Side-chain requirements of a nanobody directed at a SUI1 domain-containing protein

The starting design was a nanobody (VHH) modelled against a SUI1 domain-containing protein from a Marinimicrobia bacterium. All structures and outcomes described here were computed, and none was tested experimentally.

Target sequence: MKNTPNIIFSTDPDYKSELSSEIVKPSKQDFRIHLNRRPGGKIVTIVKGFIGHQDQIKTIGKRLKKKCGVGGTVKNNEILIQGNFRDKVIELLKSQGHIAKPSGG

Starting design: QVQLQESGGGLVQPGGSLRLSCAASGFTFSSRWMYWVRQAPEKGLEWVSTIILDGDFTYYKDSVKGRFTVSRDNAKNTLYLQMNSLKPEDAAQYYCATEADGKSDEFYRGQGTQVTVSS

Residues are numbered sequentially along each chain, without an antibody scheme. The binder's CDR1 residues W33 and Y35, with framework W47, sat against the target loop spanning K25 to K28. CDR2 faced the helical target residues T59, R63 and Q96, with binder D56 forming a salt bridge to R63. CDR3 ran along the target strand around I8 and F9, making backbone hydrogen bonds.

1. The edits L53A/E99D weakened predicted binding. Binder L53 had rested against target Q96, while binder E99 only grazed target K28. Both edits shortened a side chain, but the variant could not be placed reliably, so its contacts offered no explanation.

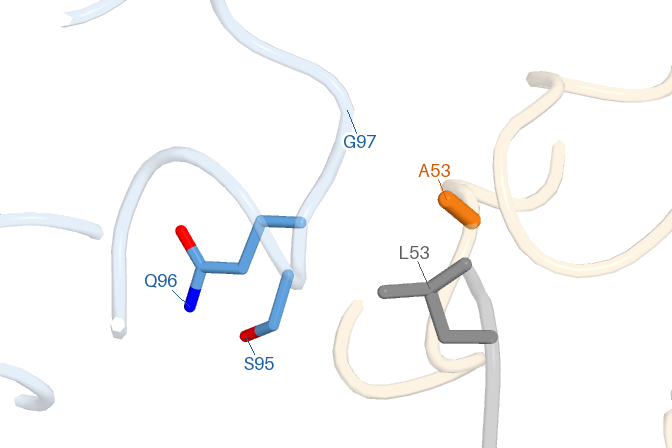
L53A near target S95, Q96 and G97, with the old side chain gray, the new one orange and target residues blue. Each close-up shows one of several predicted models, with close polar atoms joined by dashes; the discussion ignores those that don't recur across predictions.

2. With F57I/A100L/E106I, predicted binding became much stronger, and this variant became the working design. In CDR2, I57 kept the phenylalanine's contacts with target R63 and Q96 but lost T59. In CDR3, I106 met target I8 where the glutamate had met I7, and position 100 made no consistent contact before or after. Replacing a charge with a hydrocarbon beside this hydrophobic strand may have helped, although no edit was isolated.

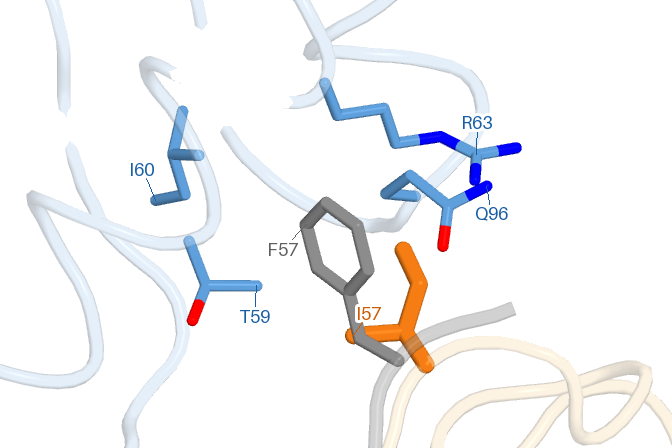
F57I with target T59, I60, R63 and Q96.

3. I52H/D56S made predicted binding much weaker. Binder I52 had only brushed target Q96, whereas D56 had paired with target R63. No dependable arrangement emerged for the variant. Serine cannot form that salt bridge, a plausible cost, though the histidine may also have fitted poorly.

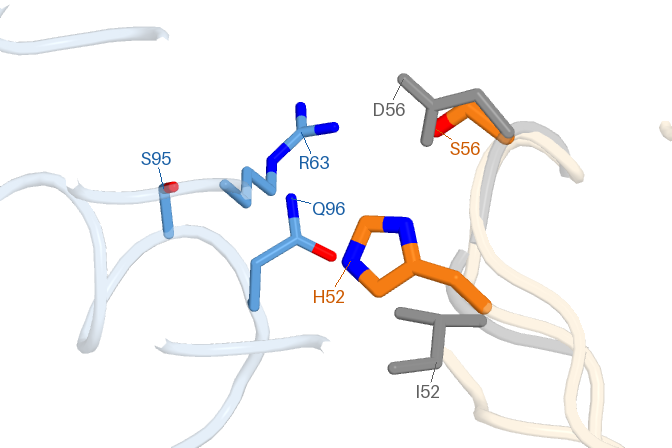
I52H/D56S laid onto the earlier design's pose, near target R63, S95 and Q96.

4. After W33E/Y35F/T50I, predicted binding was far weaker. Binder W33 had covered target P26, S27, K28 and H98 and hydrogen-bonded to the Q96 backbone. Binder Y35 had bonded to the backbone of target P26, a residue that binder T50 also touched. The new placement was uncertain, but removing a broad ring and two hydrogen-bond donors probably undermined this patch.

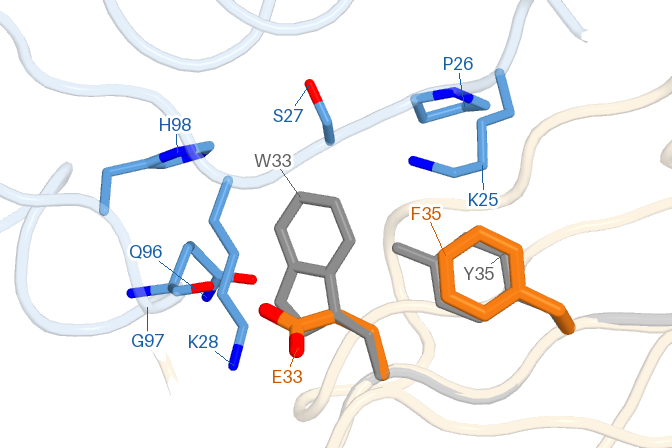
W33E/Y35F overlaid on the earlier pose, with target K25 to K28 and Q96 to H98.

5. The edits I57V/Y59F/E99D greatly weakened predicted binding. Binder V57 still reached target R63 but no longer Q96, while F59 kept the tyrosine's contacts with target P26, Q56 and T59. Binder E99 had by now both lain against target K28 and formed a salt bridge with it; D99 kept only the bridge. Binder D105 also lost its packing against target T11. Several small losses of fit may have added up.

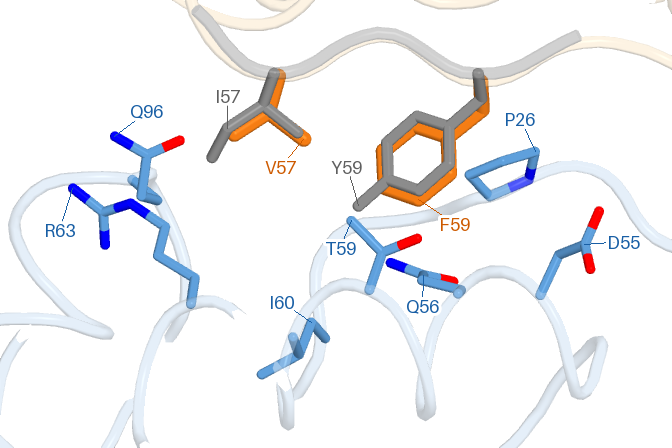
Y59F/I57V among target P26, Q56, T59, R63 and Q96.

6. Y59R/F107L gave much weaker predicted binding. Binder Y59 had contacted target P26, Q56 and T59, and F107 had lain against target F9 and K25. Two aromatic rings were removed and a positive charge added, but without a trustworthy model of the complex the cause remained open.

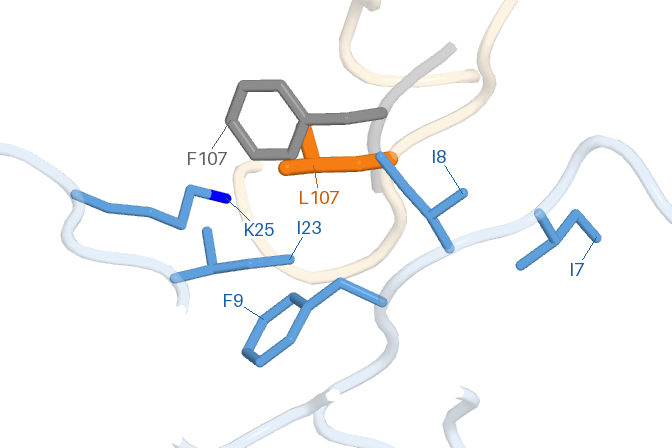
F107L with target I8, F9, I23 and K25.

7. For I57R/I106L, predicted binding was far weaker, and the variant's position was unresolved. The binder's I57 had touched target R63 and Q96, and its I106 target I8. An arginine beside target R63 could have been repelled, although the altered branching at binder position 106 may also have mattered.

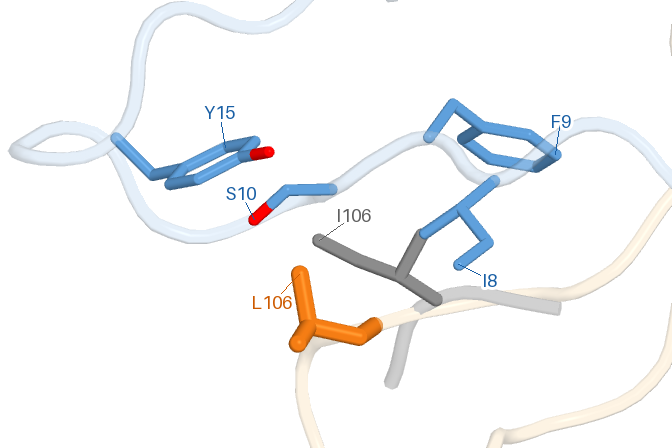
I106L with target I8, F9, S10 and Y15.

8. W33L/Y108D weakened predicted binding sharply and left no reliable placement. Binder Y108 had only skimmed target N6 and I7, so the extensively engaged W33 seemed the likelier loss. Leucine offers neither its flat surface nor its hydrogen bond to the target backbone. A penalty from the new aspartate could not be excluded.

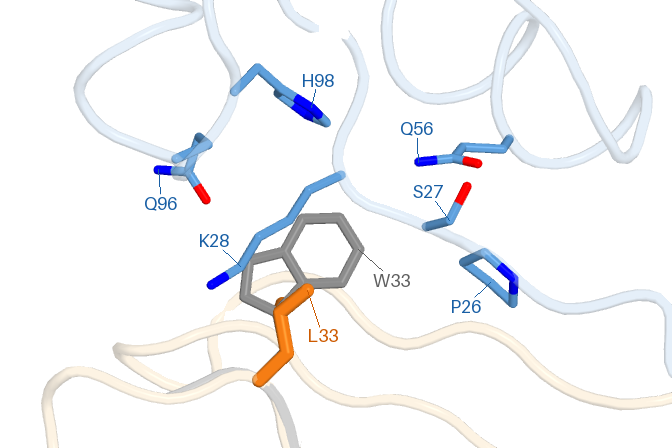
W33L superimposed on the earlier pose, beside target P26, S27, K28, Q96 and H98.

9. With I52S/L53H/I106W, predicted binding was much weaker. Binder L53 and, marginally, I52 had touched target Q96, while I106 had met target I8. The new contacts could not be established. Either a more polar CDR2 or a bulky tryptophan beside the strand might have been responsible.

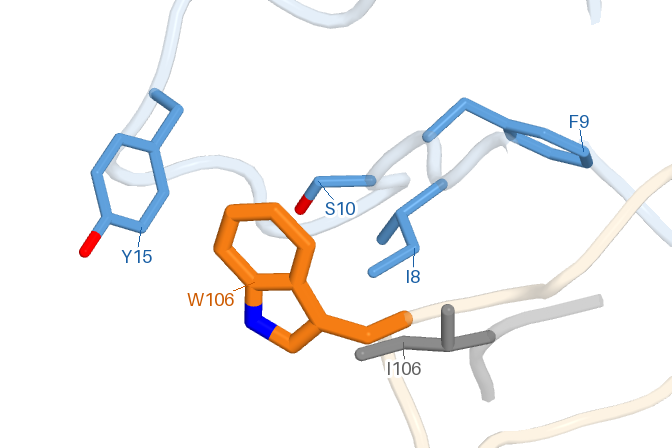
I106W near target I8, F9, S10 and Y15.

10. E99T/D105Y led to far weaker predicted binding. Binder T99 lost the glutamate's salt bridge and packing with target K28, and binder R32 now lay close to that lysine, bringing like charges together. Binder Y105 still touched target T11 but lacked the aspartate's hydrogen bonds to S10 and T11 and its contact with D12. Both sets of lost polar interactions plausibly contributed.

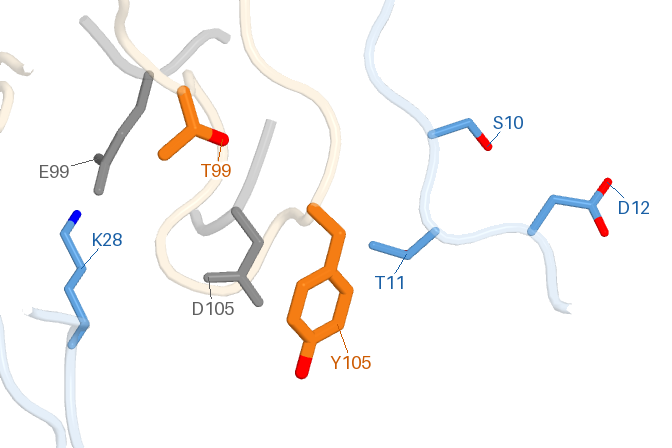
D105Y/E99T with target S10, T11, D12 and K28.

11. D56E/F107L strengthened predicted binding, and both edits were carried forward. Binder E56 preserved the salt bridge to target R63. Binder L107 stayed against target K25 and exchanged F9 for I8, with which it also made a backbone hydrogen bond. Binder L45, L100 and Y108 gained contacts with target I8, I7 and N6, respectively, while some others lapsed, including the bond from binder Y35 to target P26. A better seat along the strand may explain the gain. Since leucine was tolerated here, Y59R became the likelier liability in trial 6.

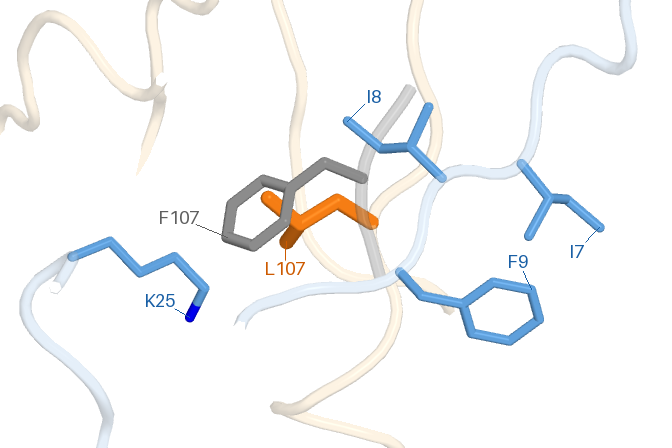
F107L beside target I7, I8, F9 and K25.

12. Following E56L/I57H/Y108W, predicted binding was much weaker. Binder E56 and I57 had both engaged target R63, and Y108 had touched target N6. The variant found no convincing orientation. As in trial 3, the acidic partner of target R63 was gone, a possible cause that could not be separated from the other edits.

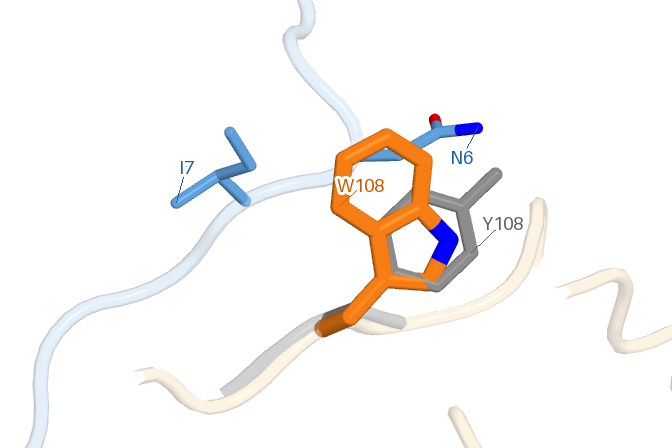
Y108W laid onto the earlier pose, next to target N6 and I7.

13. Y59L/I106F produced weaker predicted binding. Binder L59 retained contact with target P26, Q56 and T59, and F106 met target I7 and S10 where the isoleucine had most recently met F9. Binder Y35 even regained its bond to target P26, and E56 added a salt bridge to target K67. The contacts did not explain the decline.

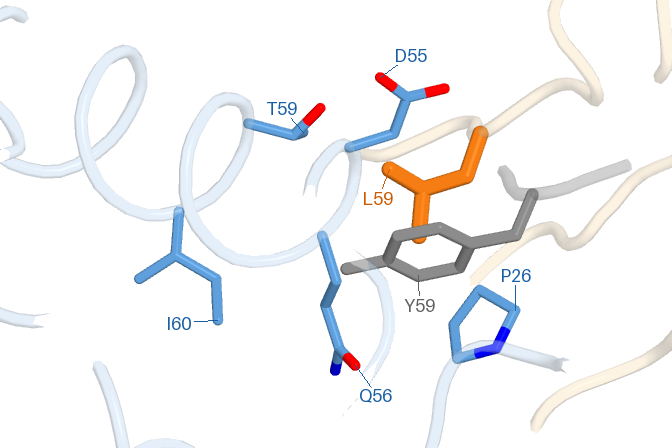
Y59L among target P26, D55, Q56, T59 and I60.

14. With I52T/D105N, predicted binding was stronger, giving a new working design. Binder T52 hydrogen-bonded to target Q96, which the isoleucine had scarcely reached, and binder D54 gained a bond to the same glutamine. Binder N105 lay against target T11 and bonded to it backbone to backbone, replacing a bond to target S10. The links from binder Y35 to target P26 and binder E56 to target K67 also appeared, but both had accompanied a decline in trial 13. The new bonds at Q96 and T11 therefore seemed the better explanation.

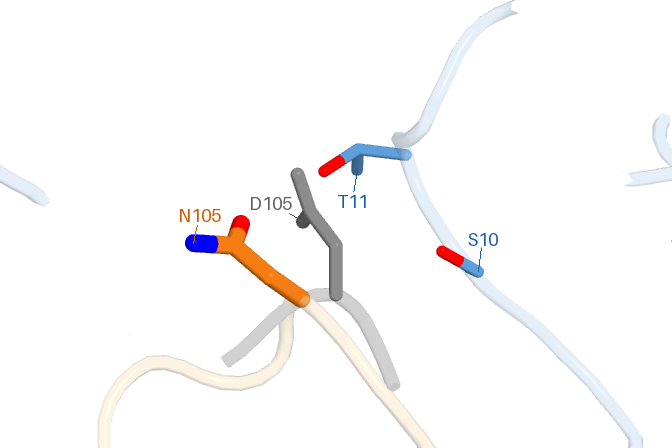
D105N with target S10 and T11.

15. E56Y/N105M weakened predicted binding. Binder M105 kept the asparagine's backbone bond and contact with target T11. Binder Y56, however, made no lasting contact, whereas the glutamate had bridged to target R63 and K67. This contrast pointed to the lost negative charge as the probable cause.

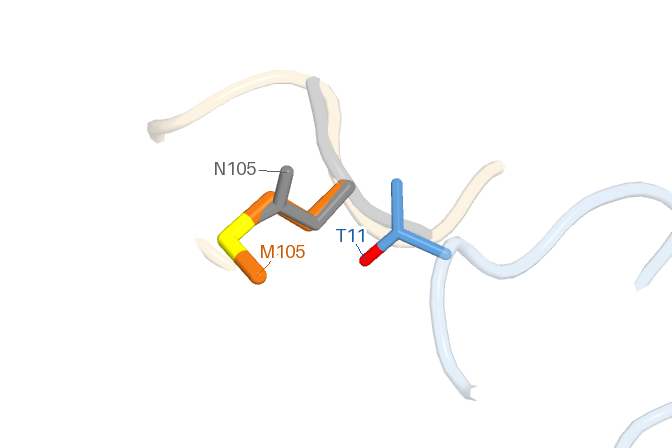
N105M beside target T11.

16. For W33M/E99D/L107Y, predicted binding was weaker, and the binder shifted on the target. Binder M33 kept target S27, K28 and H98 and added G97, but lost P26 and the bond to the Q96 backbone. Binder D99 no longer held target K28, and Y107 gained a hydrogen bond to target K25 while giving up I8. Binder T50 replaced Y35 in bonding to target P26, and E56 lost target K67. The new contacts apparently did not repay these losses.

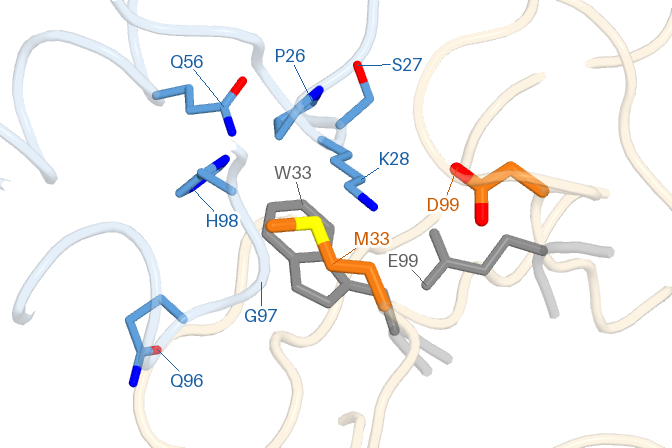
W33M/E99D with target P26, S27, K28, Q96, G97 and H98.

The best design overall came from trial 14 and carried I52T/D56E/F57I/A100L/D105N/E106I/F107L. Its predicted binding was much stronger than that of the starting design, although its interface was modelled with only moderate confidence.

Final design: QVQLQESGGGLVQPGGSLRLSCAASGFTFSSRWMYWVRQAPEKGLEWVSTITLDGEITYYKDSVKGRFTVSRDNAKNTLYLQMNSLKPEDAAQYYCATELDGKSNILYRGQGTQVTVSS

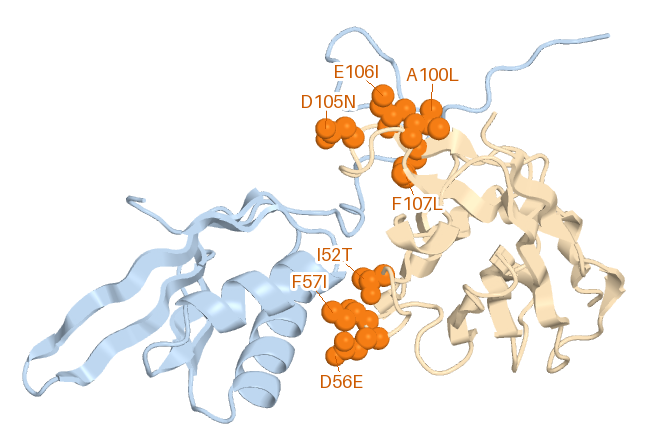
The whole final complex, with the target pale blue, the binder pale orange and side chains that differ from the start as orange spheres.

Because edits were always combined, the preferences at single positions remain inferences. At the target's K25 to K28 loop, the predictions favored keeping the binder's aromatic W33, Y35 and Y59, along with E99, long enough both to lie against K28 and to pair with its charge. Facing the target helices, they favored an acid at binder position 56 for target R63 and K67, isoleucine at 57, and a small hydrogen-bonding threonine at 52 beside target Q96. Along the target's I7 to F9 stretch, they favored aliphatic side chains at binder positions 100, 106 and 107, supported by backbone hydrogen bonds from binder N105 and L107. They disfavored combinations that replaced binder W33, removed the charge at 56, shortened E99, put arginine at 57 or 59, or placed a large aromatic ring at 106.